The target is the CheW protein from Ruminococcus.

Target sequence: MEESQNKYLIFTVDGRTFAMGFSDVRLIVPAQNACKVPDLPDYVDGTIVNEGKTVTVIDLRKRFGYPDRVTTDRECIIICDTKKSLGLLCDNITGFVETENDDIQPPPDVNNEVNPRFISGTFLHEGQPCFIITPELIIRPDDEEKFAALPE

Starting binder: MKREEYRRDLRQIFEWLFGDNVDEQEDVIDDLVDKASTREEIRRIIEENKDRFLENMRDRIELFGSEERAIENMVELVEHQYLKVYR

Backbone model:
């Protein structure tokens, strides 16, 4: 078995397609009720415990500025393979793709679908733009100190 | 320790895939944990059980786009978790 550097998890938020490098993914779990933490930013859904570790769950709709969604039973949390365990609450996972480096374009200067600050690259997947995000870009820089105080 | 971590990880993935039907998949989780250490062996166990998997995750199949993609996605998920735990 081998770990591919160009393999991406494909997921959706508010009908838009995103990708995250498979090496950044630790585990995919069902969405679950998060414990609310009053001093964390509005885009934090709360915390959950996974395997005895605290995972801070980011609501990607709120982080990206999308409308509140209609509840579905297909929501999941992507637990990221990061020093401080982040979970990304998304609408659905739709697949996996291996892409070539030549097919990845640099982040756009302007994008009406998602703020380009979150995007580390783009590629086309089945004719749709697919926005590569990384866990490190999700937390607002002004909020980093608040997350650093949380347990790992 | 690693075996139990892998089993718990697969259980959580199967909960996401199968929802309320996850308990009916415990024997396959045990087979994956105990009998497979390569992508080919993982695929073989998943393919041997594909009919009941496809029946028990019908809503998930539409999300993935086809029955073939659903099965391939299961192989990818299980292999990824194996590598995260053992490599």
């Amino acid at each position: 078995m081998e770990e591919s550097q160009n393999k991406y998890l494909i997921f959706t938020v508010d009908g838009r397609t995103f990708a995250m490098g498979f090496s950044d993914v630790r585990l995919i779990v069902p969405a679950q009720n998060a414990c609310k933490v009053p001093d964390l930013p509005d885009y934090v859904d709360g915390t959950i415990v996974n395997e005895g570790k605290t995972v801070t769950v980011i609501d990607l709709r709120k982080r990206f500025g999308y409308p509140d969604r209609v509840t579905t039973d297909r929501e999941c949390i992507i637990i990221c393979d990061t020093k401080k365990s982040l979970g990304l609450l998304c609408d659905n996972i739709t697949g996996f793709v291996e892409t070539e480096n030549d097919d990845i374009q640099p982040p756009p200067d302007v994008n009406n679908e998602v703020n380009p600050r979150f995007i580390s690259g783009t590629f086309l997947h089945e004719g749709q733009p697919c926005f590569i995000i990384t866990p490190e870009l999700i937390i607002r820089p002004d909020d980093e100190e608040k997350f650093a105080a949380l347990p790992e | 320790m690693k075996r139990e971590e892998y089993r718990r990880d697969l259980r959580q993935i199967f909960e996401w895939l199968f929802g309320d039907n996850v308990d009916e998949q415990e024997d396959v989780i045990d087979d994956l944990v105990d009998k497979a250490s390569t992508r080919e062996e993982i695929r073989r166990i998943i393919e041997e059980n594909k009919d009941r998997f496809l029946e028990n995750m019908r809503d998930r199949i539409e999300l993935f786009g086809s029955e073939e993609r659903a099965i391939e996605n299961m192989v990818e998920l299980v292999e990824h978790q194996y590598l995260k735990v053992y490599r």

Every structure and binding outcome described here comes from prediction, and none has been measured.

The first step, E15->R/L77->A/H80->R, alters binder residues that touch target P30, F96 and F22/V25, respectively; H80 also hydrogen-bonds to the V25 backbone. The set is computed to be strongly unfavorable, and no reliable complex emerges. Shortening the leucine and placing a charge against nonpolar side chains could each contribute.

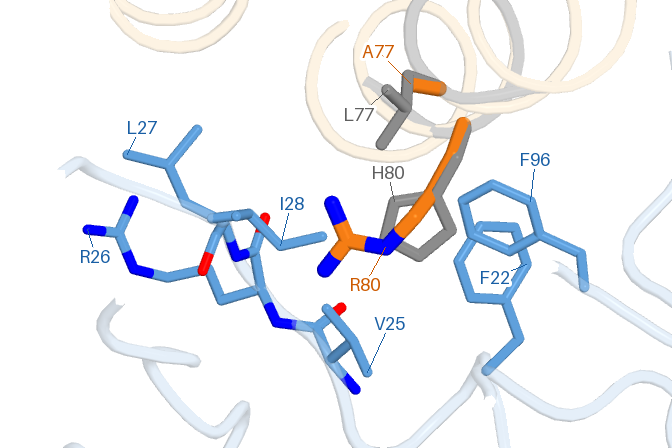
H80->R/L77->A, overlaid on the earlier pose near target F22, V25 and F96, with old side chains gray, new ones orange and target residues blue. Each close-up shows one of several predicted models, with close polar atoms joined by dashes; the discussion ignores those that don't recur across predictions.

Again from the starting design, W16->M/R60->Y/H80->W replaces a tryptophan lying against target I28, P30, C76 and I93, an arginine beside target R74, and the same histidine. This is computed to be highly unfavorable, with no dependable placement of the binder. Methionine may cover that nonpolar patch less well than the broad indole ring.

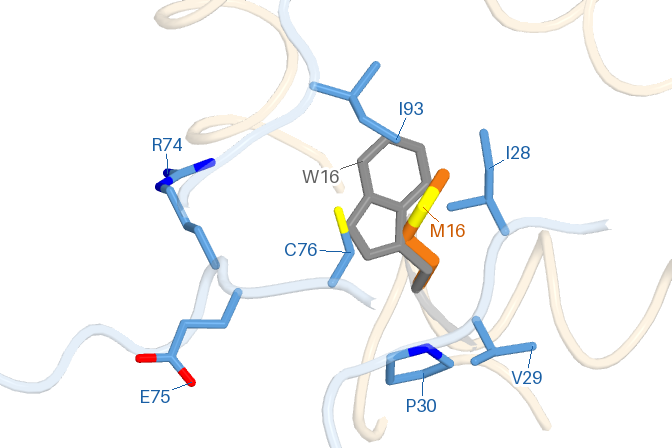
W16->M, overlaid on the earlier pose near target I28, P30, C76 and I93.

In E5->R/R60->Q, the binder's E5 has no stable contact, while R60 rests against the like-charged target R74. The pair is computed to be strongly unfavorable. The binding mode becomes uncertain, which the original contacts do not explain.

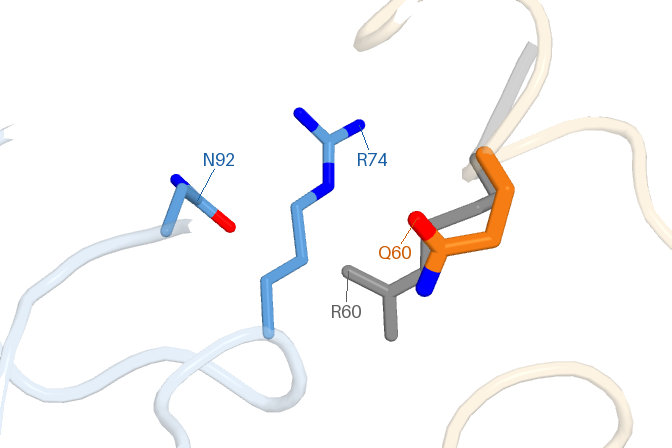
R60->Q beside target R74 and N92.

R60->W/F64->Y/H80->I changes the binder's contacts with target R74, T94 and F22/V25. The result is computed to be unfavorable, and the starting design stays. The binder docks differently: W60 meets target I28 and F96, Y64 meets L27, and I80 only grazes V29 and Q32. The new side chains apparently suit the original arrangement less well.

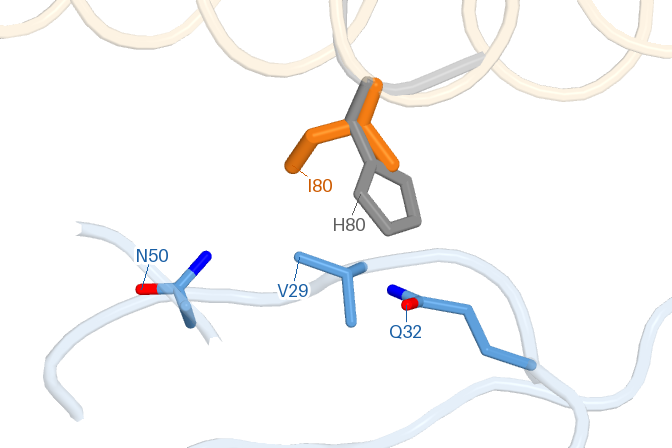
H80->I near target V29, Q32 and N50, with the old binder overlaid on the new pose.

F53->A/H80->M pairs a position lacking steady target contact with the histidine on target F22 and V25. Computed to be strongly favorable, it becomes the best design so far. M80 keeps both nonpolar contacts and gives up the backbone hydrogen bond, while binder Q12 and K84 gain hydrogen bonds to target E51 and the F22 backbone. A flexible, nonpolar methionine plausibly fits this site well, although A53 may contribute from outside the interface.

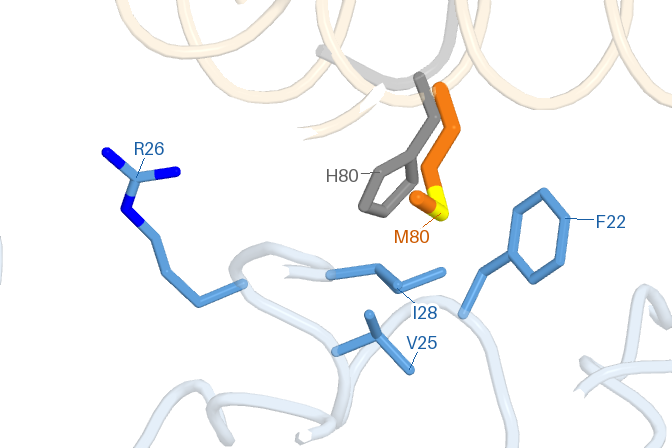
H80->M against target F22 and V25.

On this new background, Q12->L/M80->W replaces that methionine and a glutamine that touches target V29 and hydrogen-bonds to N50 and E51. The combination is computed to be markedly unfavorable. L12 retains only the V29 contact, and W80 extends its contacts to target R26 and L27. The wider coverage seems not to repay the lost hydrogen bonds, and the ring may itself be too bulky.

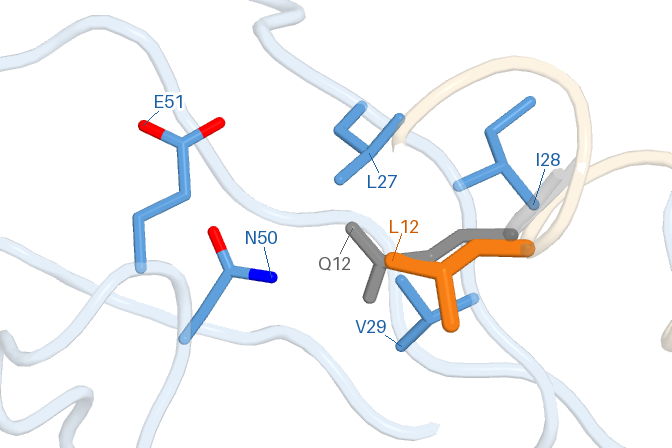
Q12->L near target V29, N50 and E51.

E15->A/E26->D/L32->I involves one interface residue, the binder's E15 against target P30, and two in its second helix without lasting target contacts. The step is computed to be favorable, and all three are kept. A15 still touches P30, and binder R60 gains a salt bridge to target D73. A small nonpolar group may suit the proline ring better than a carboxylate, but its effect cannot be separated from the others.

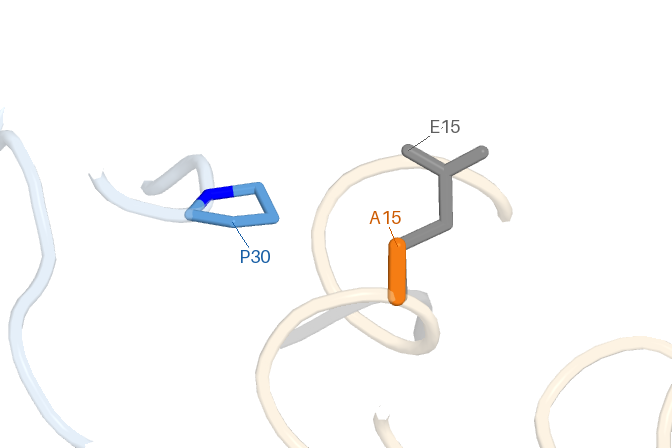
E15->A against target P30.

Next comes R60->Q/L63->S/R69->K. The binder's R60 pairs with target D73 but abuts R74, L63 touches target R74 and N92, and R69 pairs with target E126. These substitutions are computed to be favorable and join the best design so far. Q60 hydrogen-bonds to target R74, N92 and the I93 backbone, S63 also bonds to N92, and K69 preserves the salt bridge. A neutral polar network probably helps by replacing charge repulsion. Since Q60 also appeared in the unfavorable third step, its value may depend on the surrounding sequence.

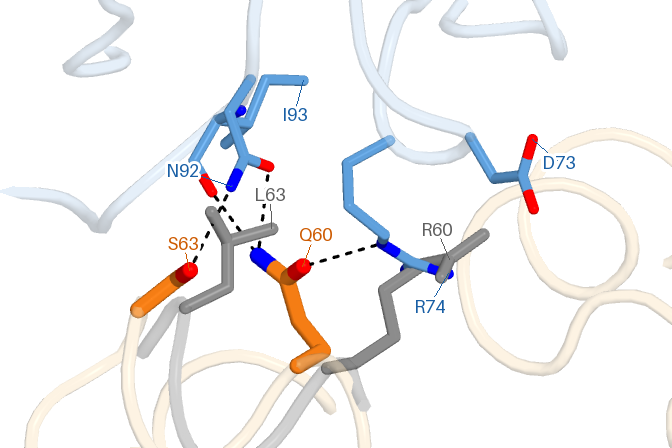
R60->Q/L63->S near target D73, R74, N92 and I93.

With D9->R/L17->Q, the binder exchanges an aspartate that pairs with target R26, touches L27 and lies near E51, along with a leucine making no regular target contact. The change is computed to be very unfavorable. R9 reaches the R26 backbone, but the salt bridges from binder positions 5 and 9 disappear, and Q17 only brushes target R74. Lost charge pairing is one likely cost; a polar residue at 17 might also disturb the binder's fold.

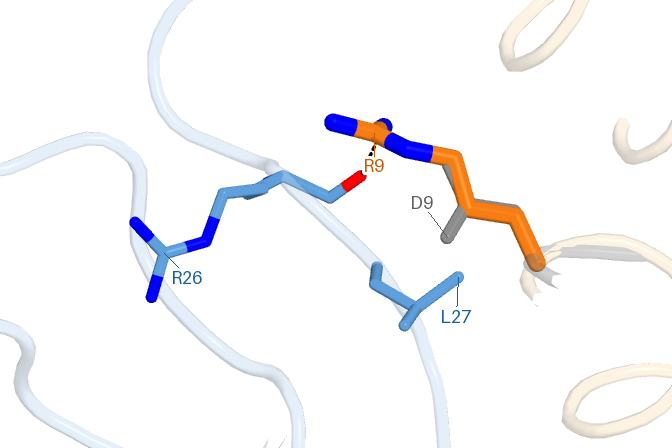
D9->R beside target R26 and L27.

Q12->F/I13->V/A15->D affects the first helix, where Q12 bonds to target N50 and E51, I13 lies on target L27 and I28, and A15 meets target P30. Together they are computed to be strongly unfavorable. F12 touches target L27 and V29 without hydrogen bonding, the shorter V13 scarcely reaches its partners, and D15 returns a charge to the proline. Any of these could be costly.

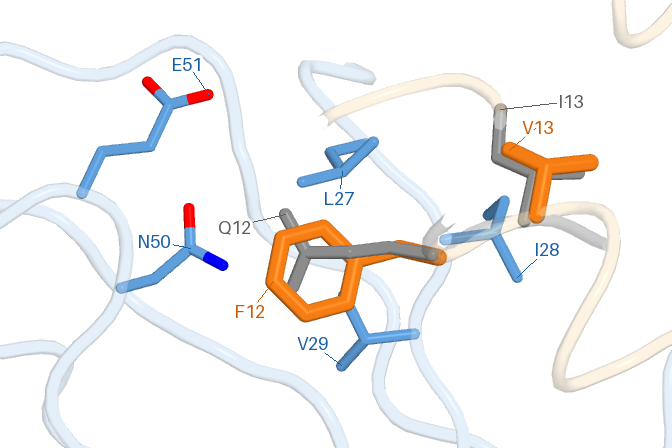
Q12->F/I13->V near target L27, I28, V29, N50 and E51.

Q12->Y/T38->F/R39->V replaces the same hydrogen-bonding glutamine, a loop threonine without steady target contact, and an arginine near the like-charged target K7. This too is computed to be heavily unfavorable, yielding no trustworthy complex. Tyrosine may be unable to reproduce the glutamine's bonding geometry, though the cause remains unresolved.

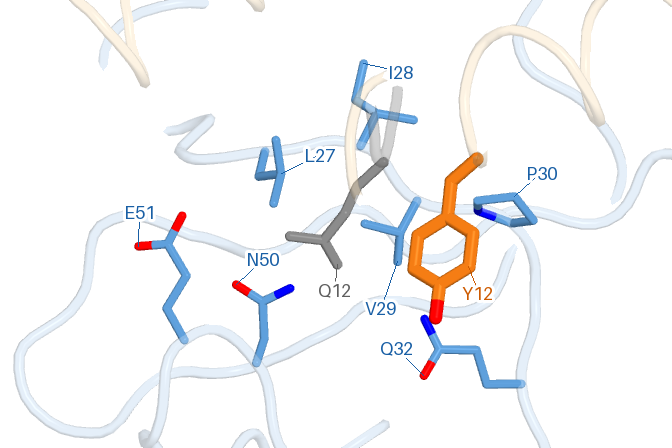
Q12->Y near target V29, N50 and E51.

In the binder's fourth helix, E79->N/L83->F changes a glutamate in marginal contact with target K7 and a leucine against target M1 and E3. The outcome is computed to be unfavorable. N79 hydrogen-bonds to E3, but F83 loses M1, and binder Q60 loses its bonds to target N92 and I93. These losses may outweigh the new bond.

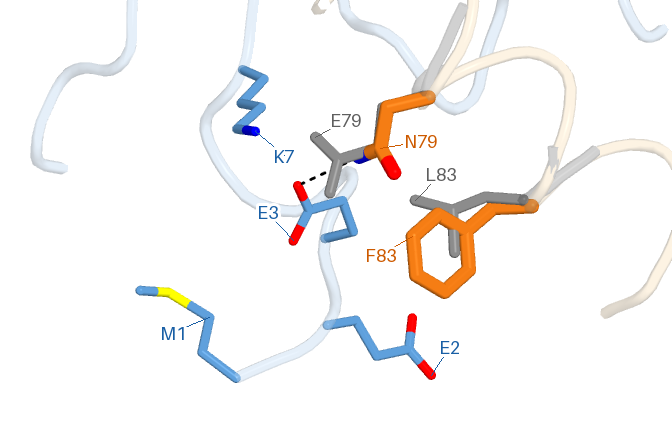
L83->F/E79->N near target M1, E3 and K7.

Q12->L/S63->N/F64->K alters the binder's hydrogen bonds to target N50, E51 and N92 and its packing on target T94. It is computed to be strongly unfavorable. L12 keeps only target V29, neither N63 nor K64 holds a contact, and Q60 also releases N92. Weakening two separate patches probably accounts for the decline.

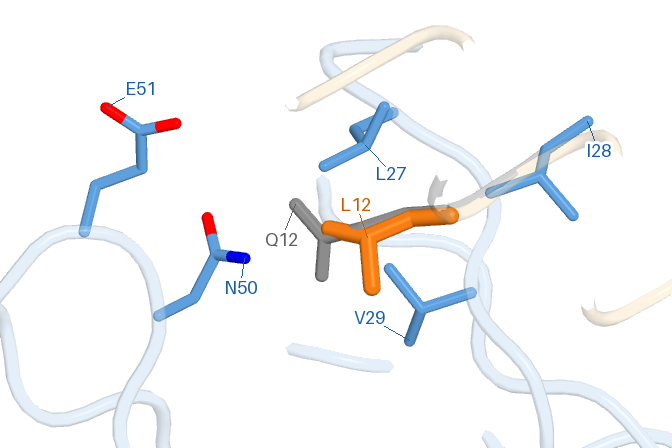
Q12->L beside target V29, N50 and E51.

E5->R/K50->R reverses a binder charge now paired with target R26 and exchanges a lysine with no persistent target contact. The pair is computed to be roughly neutral and is not retained. R5 sits near the like-charged R26, R50 makes no steady contact, and binder D9 loses its own bridge to R26. These salt bridges therefore appear dispensable, suggesting that their loss alone does not explain the earlier D9->R/L17->Q result.

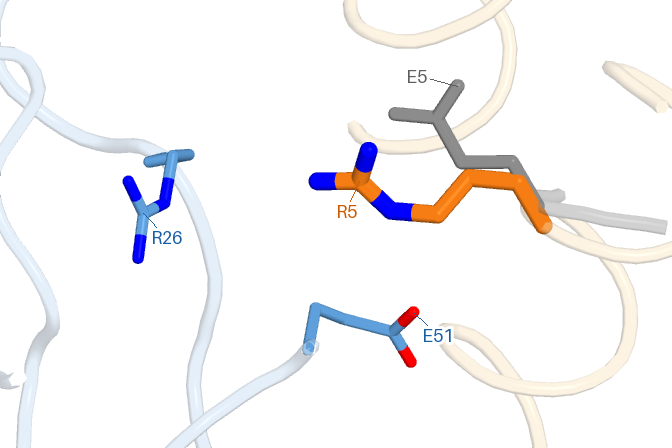
E5->R near target R26 and E51.

Q60->K/E79->L replaces the glutamine bonded to target R74, N92 and I93 and the glutamate skimming target K7. The substitutions are computed to be highly unfavorable. K60 makes only a glancing contact with target D73, and L79 has no stable partner. Restoring a positive charge near R74 while removing the hydrogen bonds is the likely problem.

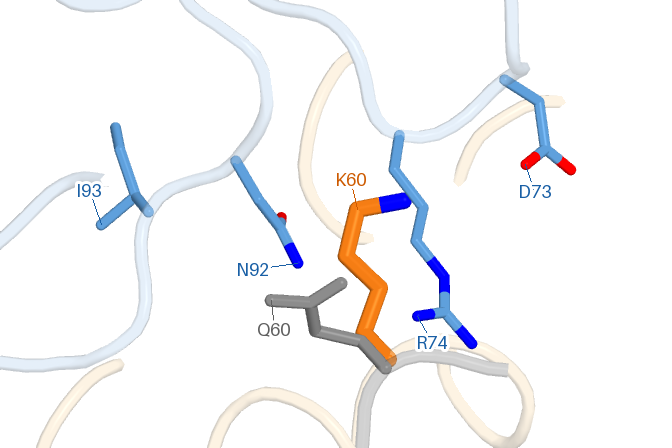
Q60->K near target D73, R74, N92 and I93.

D9->L/W16->D/R39->P changes the aspartate at target R26 and L27, the tryptophan that covers target P30, C76 and I93 and bonds to the R74 backbone, and the arginine near target K7. The step is computed to be strongly unfavorable, with no credible docking arrangement. Aspartate is a poor match for that nonpolar patch, and proline could distort the binder's third helix.

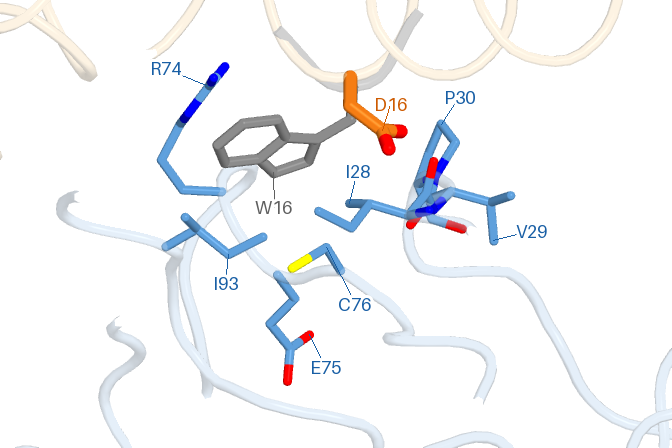
W16->D, overlaid on the earlier pose near target P30, R74, C76 and I93.

The best design overall comes from the eighth step and carries E15->A/E26->D/L32->I/F53->A/R60->Q/L63->S/R69->K/H80->M. Its interface is confidently modelled, and it is predicted to bind far better than the starting design.

Final binder: MKREEYRRDLRQIFAWLFGDNVDEQDDVIDDIVDKASTREEIRRIIEENKDRALENMRDQIESFGSEEKAIENMVELVEMQYLKVYR

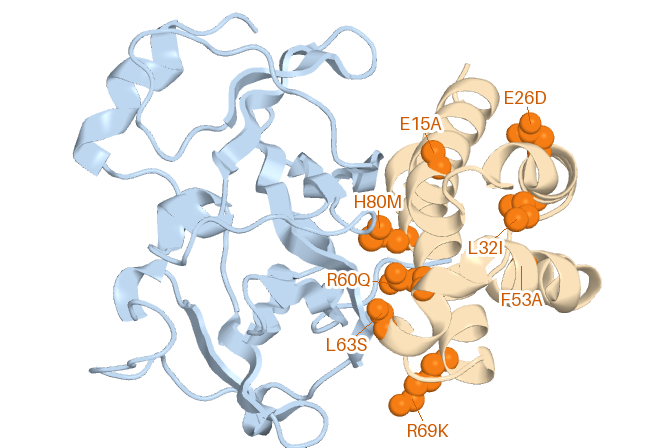
The final complex, with the target pale blue, the binder pale orange and the side chains that differ from the start as orange spheres.

For this target, the predictions favor nonpolar coverage of its strands, supported by neutral hydrogen-bonding groups. The binder's first helix supplies I13 for target L27 and I28, a small A15 for P30, and a large aromatic W16 for P30, C76 and I93. Binder F64 covers target T94, L77 covers F96, and a flexible M80 covers F22 and V25. The favored polar residues are binder Q12, for target N50 and E51, and Q60 with S63, around target R74 and N92. Salt bridges from binder E76 to target K7 and K69 to E126 complete the interface, while those to target R26 seem less important.

The predictions argue against nonpolar or aromatic replacements at binder position 12, loss of the ring at 16, positive charge at 60, and charged, β-branched or very bulky residues at 80. Because every step combines substitutions, these preferences remain inferences, best supported where the pattern recurs, as at positions 12 and 80.